The target was pyruvate kinase from Clostridium, or possibly one domain of it, an enzyme that catalyzes the last step of glycolysis. The binder was a nanobody, a single antibody domain that reaches its target mainly through three loops, CDR1, CDR2 and CDR3. Both were numbered sequentially along the chains shown. Every structure and every effect on binding described here was inferred by computation; none was observed in an experiment.

Target sequence: MRIIIDRFEDDMAICEKEDRSTIEIEKNKIPIGAKEGTILIVHNDKIVIDKKSTDNKKYKIESLLKDLFS

The site combined a helix, some strands and nearby loops. The helix offered positive charge at Lys57, Lys58 and Lys60, negative charge at Glu62, and greasy surface at Ile61, Leu64 and Leu65. The strands added Ile4, Asp6, Arg7, Glu16 and Arg20, and the loops Lys35, Glu36, Asp67, Leu68 and Phe69.

Starting binder sequence: QVQLVESGGGLVQAGGSLRLSCAASGSSLRLLGSGWYRQAPGKQRELVATIYSSGEITYADSVKGRFTISRDNAKNTVYLQMNSLKPEDTAVYYCRHAYLDGDSLVSYWGQGTQVTVSS

Here is the predicted structure of the unmutated complex.
Amino acid sequence: MRIIIDRFEDDMAICEKEDRSTIEIEKNKIPIGAKEGTILIVHNDKIVIDKKSTDNKKYKIESLLKDLFS
Amino acid sequence: QVQLVESGGGLVQAGGSLRLSCAASGSSLRLLGSGWYRQAPGKQRELVATIYSSGEITYADSVKGRFTISRDNAKNTVYLQMNSLKPEDTAVYYCRHAYLDGDSLVSYWGQGTQVTVSS
């Protein structure tokens, strides 16, 4: 399952699933280095950062916002 | 449909301050980033400031230390606090929101708000 961290509230990470529904995950289960906008892969009890997808999304957003005429 | 409404522009004397607001309505899409842009008469539009969902912020060199971008996710609103305004800051200011719609990035522009700084 792929999710994206929307924000942190108290001791929870508020994440969004591909269907736009919300899932809450305890901060202590979130991989080190994950922050708002990080894409996570959840498989059984494992939660890992999808670094390739995270970096690609960041690059695309940065490119879009720097494009003054899009 | 997403609609962006800028407000807070107006006429101010040099050295003054203004706070621009950009409220978004009707979006169920995930907001990935926002920016403020400006265009003076006869000039090309330029990027002023960006804020990303990660919390990362950037500024144009011409506004660093004077302008501050921020957001309020509960109100779906992005702000630009403009301090120590100069006549060269006179422009129409536009906000832009970028969203993820499936695998595609989409963005929306506001209609613009006039900022005029008199000497």
């Amino acid at each position: 399952m792929r999710i994206i961290i929307d924000r942190f509230e108290d001791d929870m990470a508020i994440c969004e699933k591909e269907d736009r529904s919300t899932i809450e995950i305890e901060k202590n289960k979130i991989p080190i280095g994950a922050k708002e906008g990080t894409i996570l892969i959840v498989h059984n009890d494992k939660i890992v950062i999808d670094k390739k997808s995270t970096d690609n999304k960041k690059y695309k957003i940065e490119s879009l916002l720097k494009d003054l005429f899009s | 449909q997403v609609q962006l409404v800028e407000s807070g522009g107006g006429l101010v004397q040099a050295g003054g301050s203004l706070r621009l607001s950009c409220a978004a309505s009707g979006s169920s899409l995930r907001l990935l980033g926002s920016g403020w842009y400006r265009q003076a008469p006869g000039k090309q539009r330029e990027l002023v400031a960006t804020i990303y969902s990660s919390g990362e912020i950037t500024y144009a060199d011409s506004v660093k230390g004077r302008f501050t971008i921020s957001r309020d996710n509960a109100k779906n609103t992005v702000y630009l606090q403009m301090n120590s305004l100069k006549p060269e800051d006179t422009a129409v200011y536009y906000c832009r929101h970028a969203y993820l719609d499936g695998d595609s990035l989409v963005s929306y522009w506001g209609q613009g708000t006039q900022v005029t700084v008199s000497s």

In the starting model, the binder's Arg30 in CDR1 paired with the target's Asp6, while Leu32 lay against Ile61. In CDR2, Thr50 touched Leu65, Tyr52 covered Ile61, Glu62 and Leu65, and Glu56 formed a salt bridge with Lys58. In CDR3, the Arg96 side chain hydrogen-bonded to the backbone of Leu64 and Asp67, and Leu105 rested on Lys60. This design was the first baseline.

The first trial made one replacement in CDR1, leucine 29 to arginine. It scored level with the baseline, which stayed in place. Leu29 had made only marginal contact with the target's Arg20. Arg29 lay against that residue more fully, but brought two positive charges close together. The added contact and the repulsion may have offset each other.

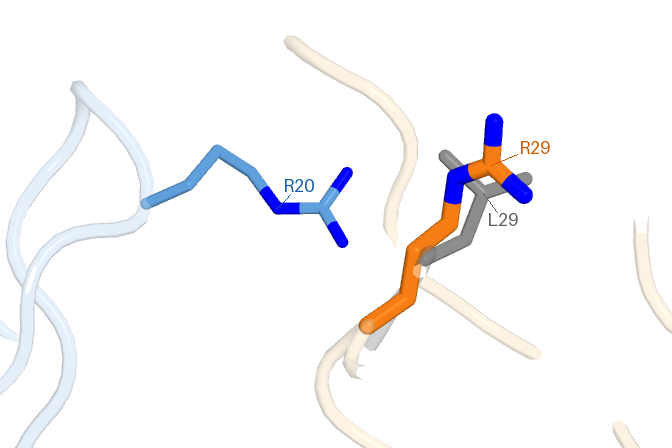
Close-up of leucine 29 to arginine, with the old side chain in gray, the new one in orange and the target's Arg20 in blue. In every panel, a dashed line is a polar contact in that particular model; a bond that most other predictions lack is treated as absent in the text.

Next came glycine 33 to threonine, also in CDR1. The score was unchanged, so the baseline was kept. Gly33 had sat at the edge of the target's Leu65; Thr33 contacted Phe69 instead, and the whole pose shifted. Tyr37 and Leu47 gained contact with Phe69, while Arg30 lost Ile4 and Glu16, and Leu32 exchanged Ile61 for Leu65. Gains and losses seem to have roughly balanced.

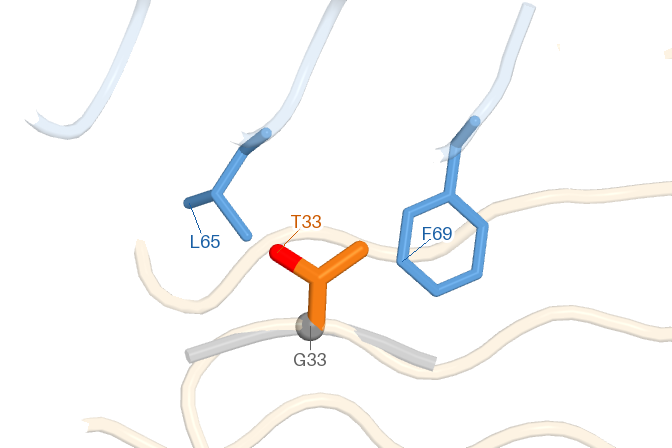
Close-up of glycine 33 to threonine, with the old binder laid onto the new pose and the target's Leu65 and Phe69 drawn.

The next trial moved to CDR2, with serine 54 to aspartate. This scored above the baseline and became the new one. Ser54 had only grazed the target's Glu36. Asp54 touched Lys35 and formed a salt bridge with Lys58. A negative charge suits this lysine-bearing patch, which probably accounts for at least part of the predicted gain. Small new contacts also appeared at Tyr52, Ala98 and Ser107.

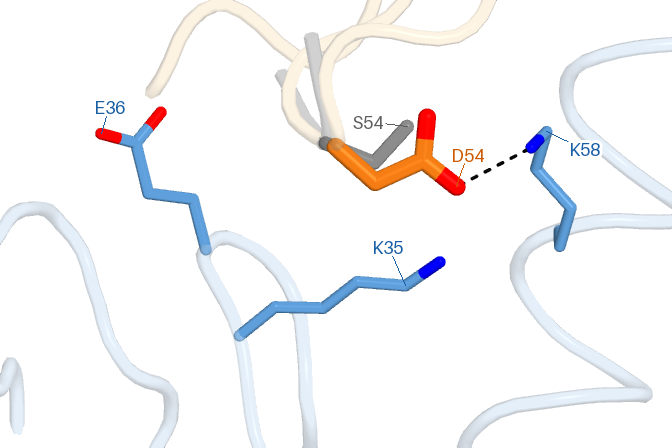
Close-up of serine 54 to aspartate, with the target's Lys35, Glu36 and Lys58 drawn.

Three replacements were then made together: tyrosine 52 to glutamate in CDR2, and arginine 96 to phenylalanine and leucine 105 to isoleucine in CDR3. The triple variant scored far below the baseline and was dropped. Before the change, Tyr52 covered Lys58, Ile61, Glu62 and Leu65, Arg96 held the backbone of Leu64, Asp67 and Ser70, and Leu105 lay on Lys60, Ile61 and Leu64. Afterward the model gave no placement that could be trusted. Glu52 would have put a negative charge near Glu62, and Phe96 could not have kept the side-chain hydrogen bonds, but this trial could not divide the loss among the three.

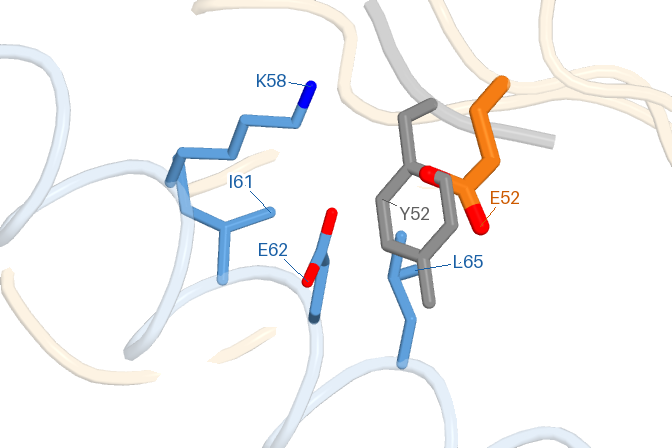
Close-up of tyrosine 52 to glutamate, with the target's Lys58, Ile61, Glu62 and Leu65 drawn.

Serine 53 to asparagine, again in CDR2, scored the same as the baseline, which was retained. Ser53 and Asn53 alike only skirted the target's Glu36 and Gly37. One small polar side chain had taken the place of another at the rim, with no new contact to show for it.

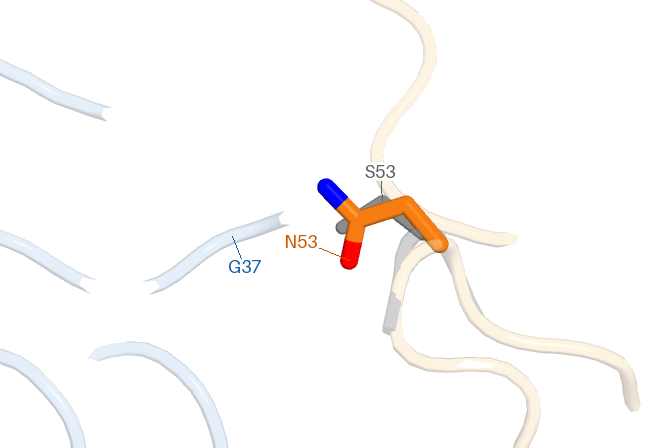
Close-up of serine 53 to asparagine, with the target's Gly37 drawn.

Position 33 was revisited with glycine 33 to valine. This scored far below the baseline and was not kept. Gly33 had been close to Leu65 without making much contact, and with Val33 the predicted complex lost its reliable pose. Crowding is a natural suspicion, but threonine is about as large as valine and had scored level here, so size alone does not explain the result.

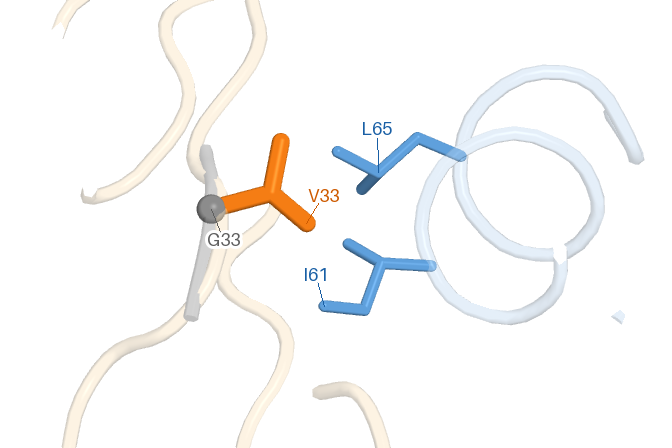
Close-up of glycine 33 to valine, with the variant laid onto the earlier design's pose and the target's Ile61 and Leu65 drawn.

Leucine 105 to isoleucine, one member of the earlier triple, was now tested alone. It scored level, and the baseline was unchanged. Leu105 had covered Lys60, Ile61 and Leu64; Ile105 kept all three and added Lys57, while Ala98 lost its contact with Leu65. The two side chains are similarly greasy and equal in size, so the match is unsurprising. It also suggests that the triple's large loss came mainly from position 52, position 96 or both.

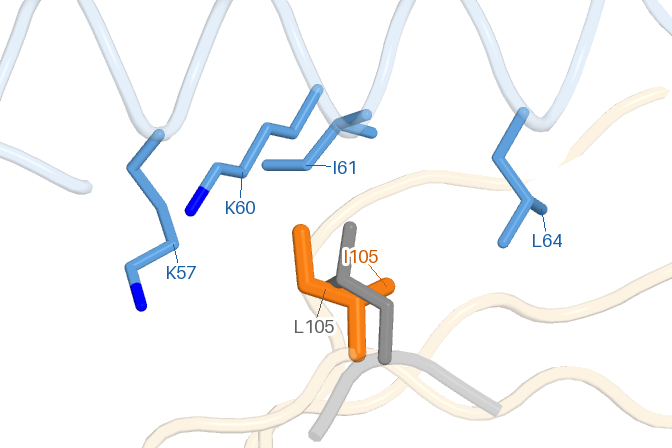
Close-up of leucine 105 to isoleucine, with the target's Lys57, Lys60, Ile61 and Leu64 drawn.

Leucine 29 to tyrosine followed. Its score matched the baseline, which again carried on. Where Leu29 had scarcely met the target's Arg20, Tyr29 lay against it. New hydrogen bonds to Glu36 appeared from the Asp54 backbone and from Asn73, and the contact between Ala98 and Leu65 was lost. As with arginine at this position, fuller contact with Arg20 brought no predicted gain.

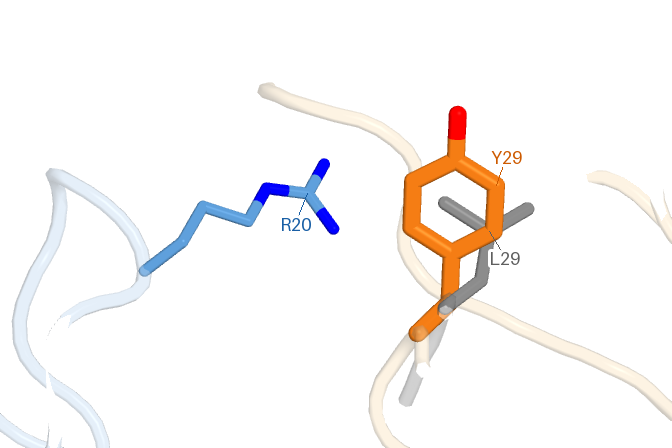
Close-up of leucine 29 to tyrosine, with the target's Arg20 drawn.

The next replacement in CDR1 was leucine 32 to aspartate. It scored far above the baseline and replaced it. Leu32 had rested on the target's Ile61. Asp32 kept that contact and added Lys57, with which it formed a salt bridge. Placing a negative charge beside a lysine probably helped. Asn73 also gained contacts with Asp6 and Arg7, and Thr50 regained Leu65, although Arg30 no longer paired with Asp6.

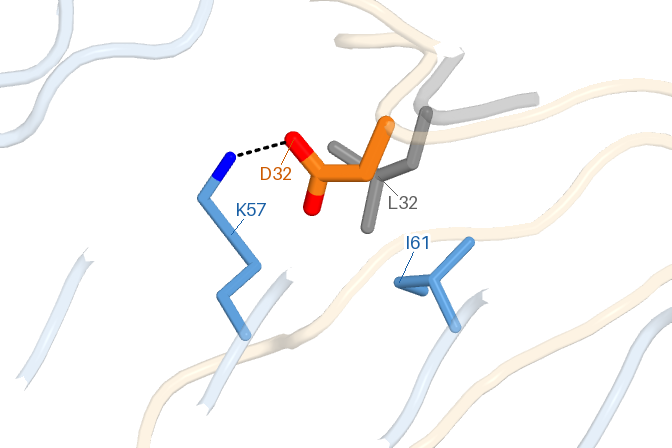
Close-up of leucine 32 to aspartate, with the target's Lys57 and Ile61 drawn.

On this new baseline, glycine 33 to arginine was tried. It scored far below and was rejected. Gly33 had lain near Ile61 and Leu65 with little real contact, and with Arg33 the model again found no dependable arrangement. A long, charged side chain seems a poor match for these greasy neighbors, though valine's failure shows that charge is not the only difficulty here.

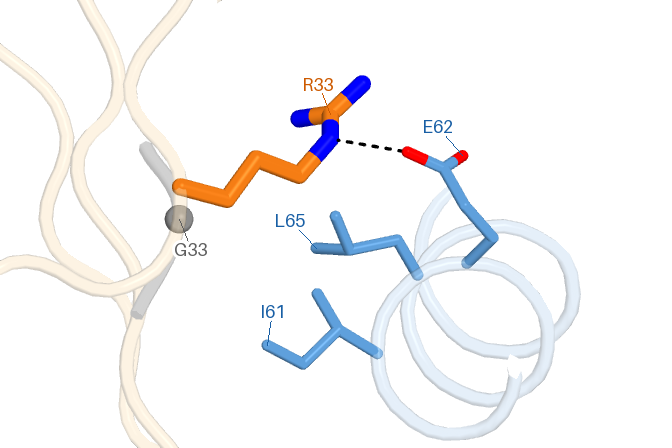
Close-up of glycine 33 to arginine, with the target's Ile61, Glu62 and Leu65 drawn.

Another trial combined leucine 29 to arginine and arginine 30 to histidine in CDR1 with glycine 102 to glutamate in CDR3. Together they scored above the baseline, and all three were carried forward. Arg29 again lay against the target's Arg20, like charge beside like charge. Arg30 had touched Ile4 and paired with Glu16; His30 kept Ile4, hydrogen-bonded to Asp6, and made a backbone hydrogen bond to Glu16. Neither Gly102 nor Glu102 had a steady contact. Ser53 gained a hydrogen bond to Lys57. Arginine 29 had scored level when tried alone on an earlier baseline, but nothing here separated the three contributions.

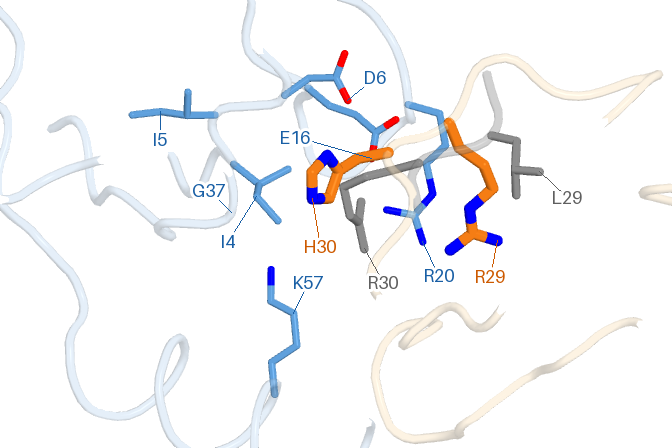
Close-up of arginine 30 to histidine and leucine 29 to arginine, with the target's Ile4, Asp6, Glu16, Arg20 and Lys57 among the residues drawn.

Glycine 33 to aspartate was next combined with two CDR2 replacements, aspartate 54 to glutamine and glutamate 56 to serine. The result scored far below the baseline, which stood. Asp54 and Glu56 had each formed a salt bridge with the target's Lys58, despite Glu62 lying close to Glu56. Neither glutamine nor serine carries the negative charge needed for such a pair, and the model offered no credible pose. That lost charge may have contributed, but so may Asp33, and the trial did not separate them.

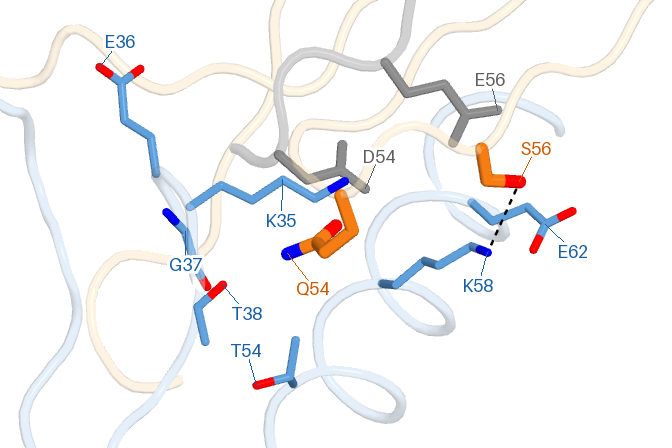
Close-up of aspartate 54 to glutamine and glutamate 56 to serine, with the target's Lys35, Glu36, Lys58 and Glu62 among the residues drawn.

Tyrosine 52 to arginine was tested with two CDR3 replacements, leucine 100 to methionine and valine 106 to phenylalanine. The trio scored below the baseline and was set aside. Tyr52 had covered Lys58, Ile61, Glu62 and Leu65; Arg52 gained a salt bridge with Glu62 but gave up Leu65. Met100 kept Lys57 and added Lys60, while residue 106 stayed marginal to Leu64 in either form. His30, Ser53 and Glu56 each lost a contact. The new salt bridge evidently did not make up for the combined changes.

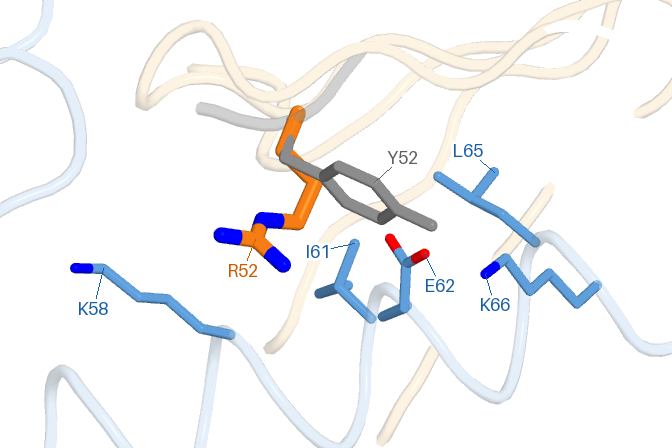
Close-up of tyrosine 52 to arginine, with the target's Lys58, Ile61, Glu62, Leu65 and Lys66 drawn.

Histidine 30 to lysine scored below the baseline and went no further. His30 had touched Ile4 and Asp6, with a hydrogen bond to Asp6 and a backbone one to Glu16. Lys30 formed a salt bridge with Asp6 and kept the backbone bond, but lost Ile4 and placed its positive charge near the target's Arg7. That repulsion may have outweighed the new pairing. Ser53 also lost its hydrogen bond to Lys57.

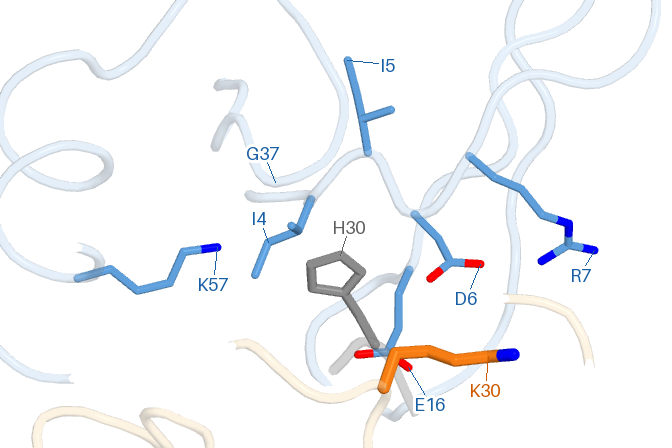
Close-up of histidine 30 to lysine, with the target's Ile4, Asp6, Arg7 and Glu16 among the residues drawn.

Threonine 50 to serine, a small trim in CDR2, also scored below, leaving the baseline as it was. Both residues touched the target's Leu65, but serine lacks threonine's methyl group and so has less greasy surface to offer. Around it, Tyr52 lost Leu65, His30 lost Asp6 and Ser53 lost Lys57, while Tyr52 gained a hydrogen bond to the backbone of Lys58.

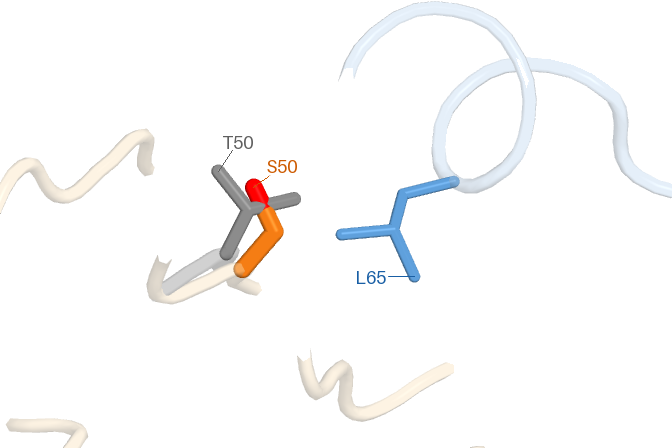
Close-up of threonine 50 to serine, with the target's Leu65 drawn.

Glycine 33 to alanine was the mildest change tried at that position, yet it scored far below the baseline and was discarded. Both residues sat at the margin of Ile61 and Leu65. The losses lay elsewhere: Thr50 from Leu65, Ser53 from Lys57, and Asn73 from the backbone of Asp6. These contacts do not fully account for so large a predicted drop from a single added methyl group.

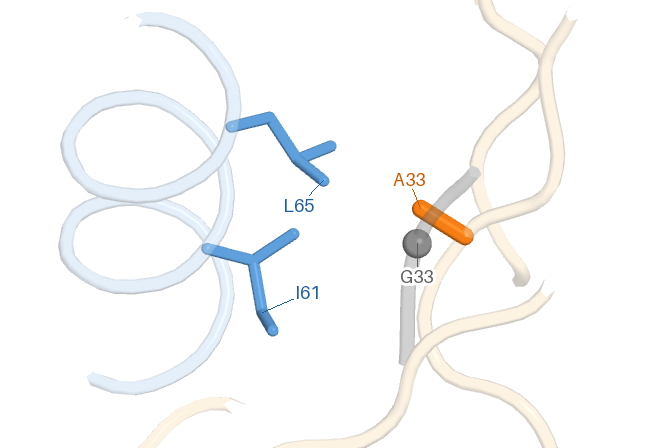
Close-up of glycine 33 to alanine, with the target's Ile61 and Leu65 drawn.

Serine 34 to glutamate, still in CDR1, scored below the baseline and was not adopted. Ser34 and Glu34 both made only slight contact with the target's Leu65. A charged side chain gains little beside a greasy one, which may be part of the reason. Arg96 also lost its hydrogen bond to the backbone of Asp67, and Ser53 its bond to Lys57.

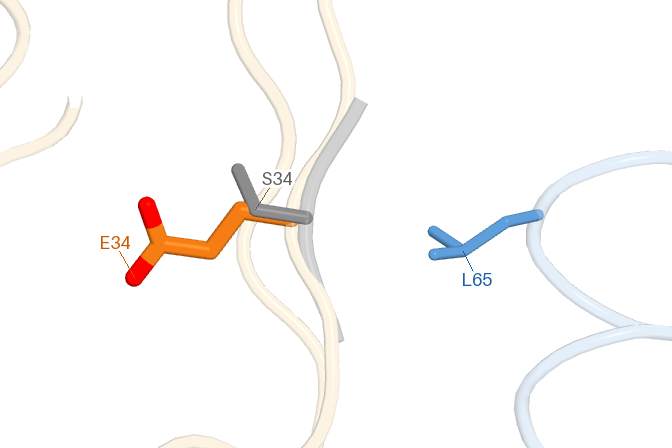
Close-up of serine 34 to glutamate, with the target's Leu65 drawn.

Another combination joined tyrosine 52 to asparagine, aspartate 54 to glutamate and leucine 105 to methionine. It scored below the baseline, which remained. Asn52 kept Lys58 and hydrogen-bonded to Glu62, but lost Ile61 and Leu65. Glu54 held its salt bridge with Lys58 and reached Lys35, and Met105 preserved every contact of Leu105. The smaller, non-aromatic side chain at 52 is the likeliest weak point, though the three were not tested apart.

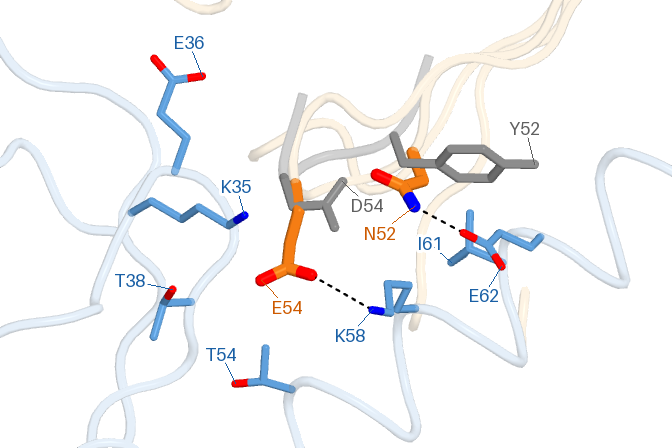
Close-up of aspartate 54 to glutamate and tyrosine 52 to asparagine, with the target's Lys35, Lys58, Ile61 and Glu62 among the residues drawn.

The best design was therefore the one carrying Arg29, His30, Asp32, Asp54 and Glu102. It scored far above the starting design, and its interface was modelled with confidence.

Final binder sequence: QVQLVESGGGLVQAGGSLRLSCAASGSSRHLDGSGWYRQAPGKQRELVATIYSDGEITYADSVKGRFTISRDNAKNTVYLQMNSLKPEDTAVYYCRHAYLDEDSLVSYWGQGTQVTVSS

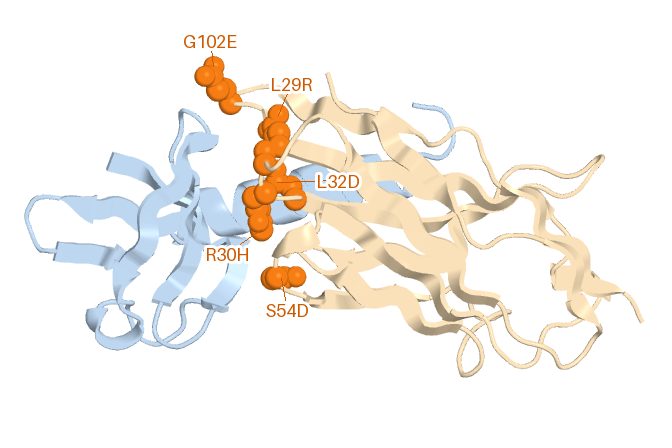
The whole final complex, with the target in pale blue, the binder in pale orange and the side chains that differ from the start as orange spheres.

Taken together, the predictions favored a binder that set negative charge against the target's helix lysines. Asp32 facing Lys57 and Asp54 facing Lys58 each brought a gain when introduced alone. Glu56 also paired with Lys58, but it was replaced only in company, so its own weight stayed unknown.

Beside that charge, the site favored a broad aromatic at 52, where tyrosine spanned Lys58, Ile61, Glu62 and Leu65. Glutamate, arginine and asparagine all scored below there, though always alongside other replacements. Position 50 favored threonine over serine against Leu65. Position 105 needed a greasy side chain, and leucine and isoleucine served equally well. Arg96 appeared valuable for its hydrogen bonds to the target's backbone, but its only replacement was part of a group.

At position 30, histidine near Ile4, Asp6 and Glu16 was favored over lysine; its advantage over the original arginine was seen only in combination. Position 29 was forgiving, since arginine and tyrosine each matched leucine when tried alone. Glu102 touched nothing steadily, and its part in the gain stayed open.

The clearest thing to avoid was disturbing Gly33. Valine, arginine and alanine each scored far below, as did a group containing aspartate; only threonine held level, on the earliest baseline and with a shifted pose. A charge at position 34, beside Leu65, was also disfavored. More generally, a new salt bridge was no guarantee of a better score: Arg52 and Lys30 each formed one, yet the designs carrying them fell below the baseline.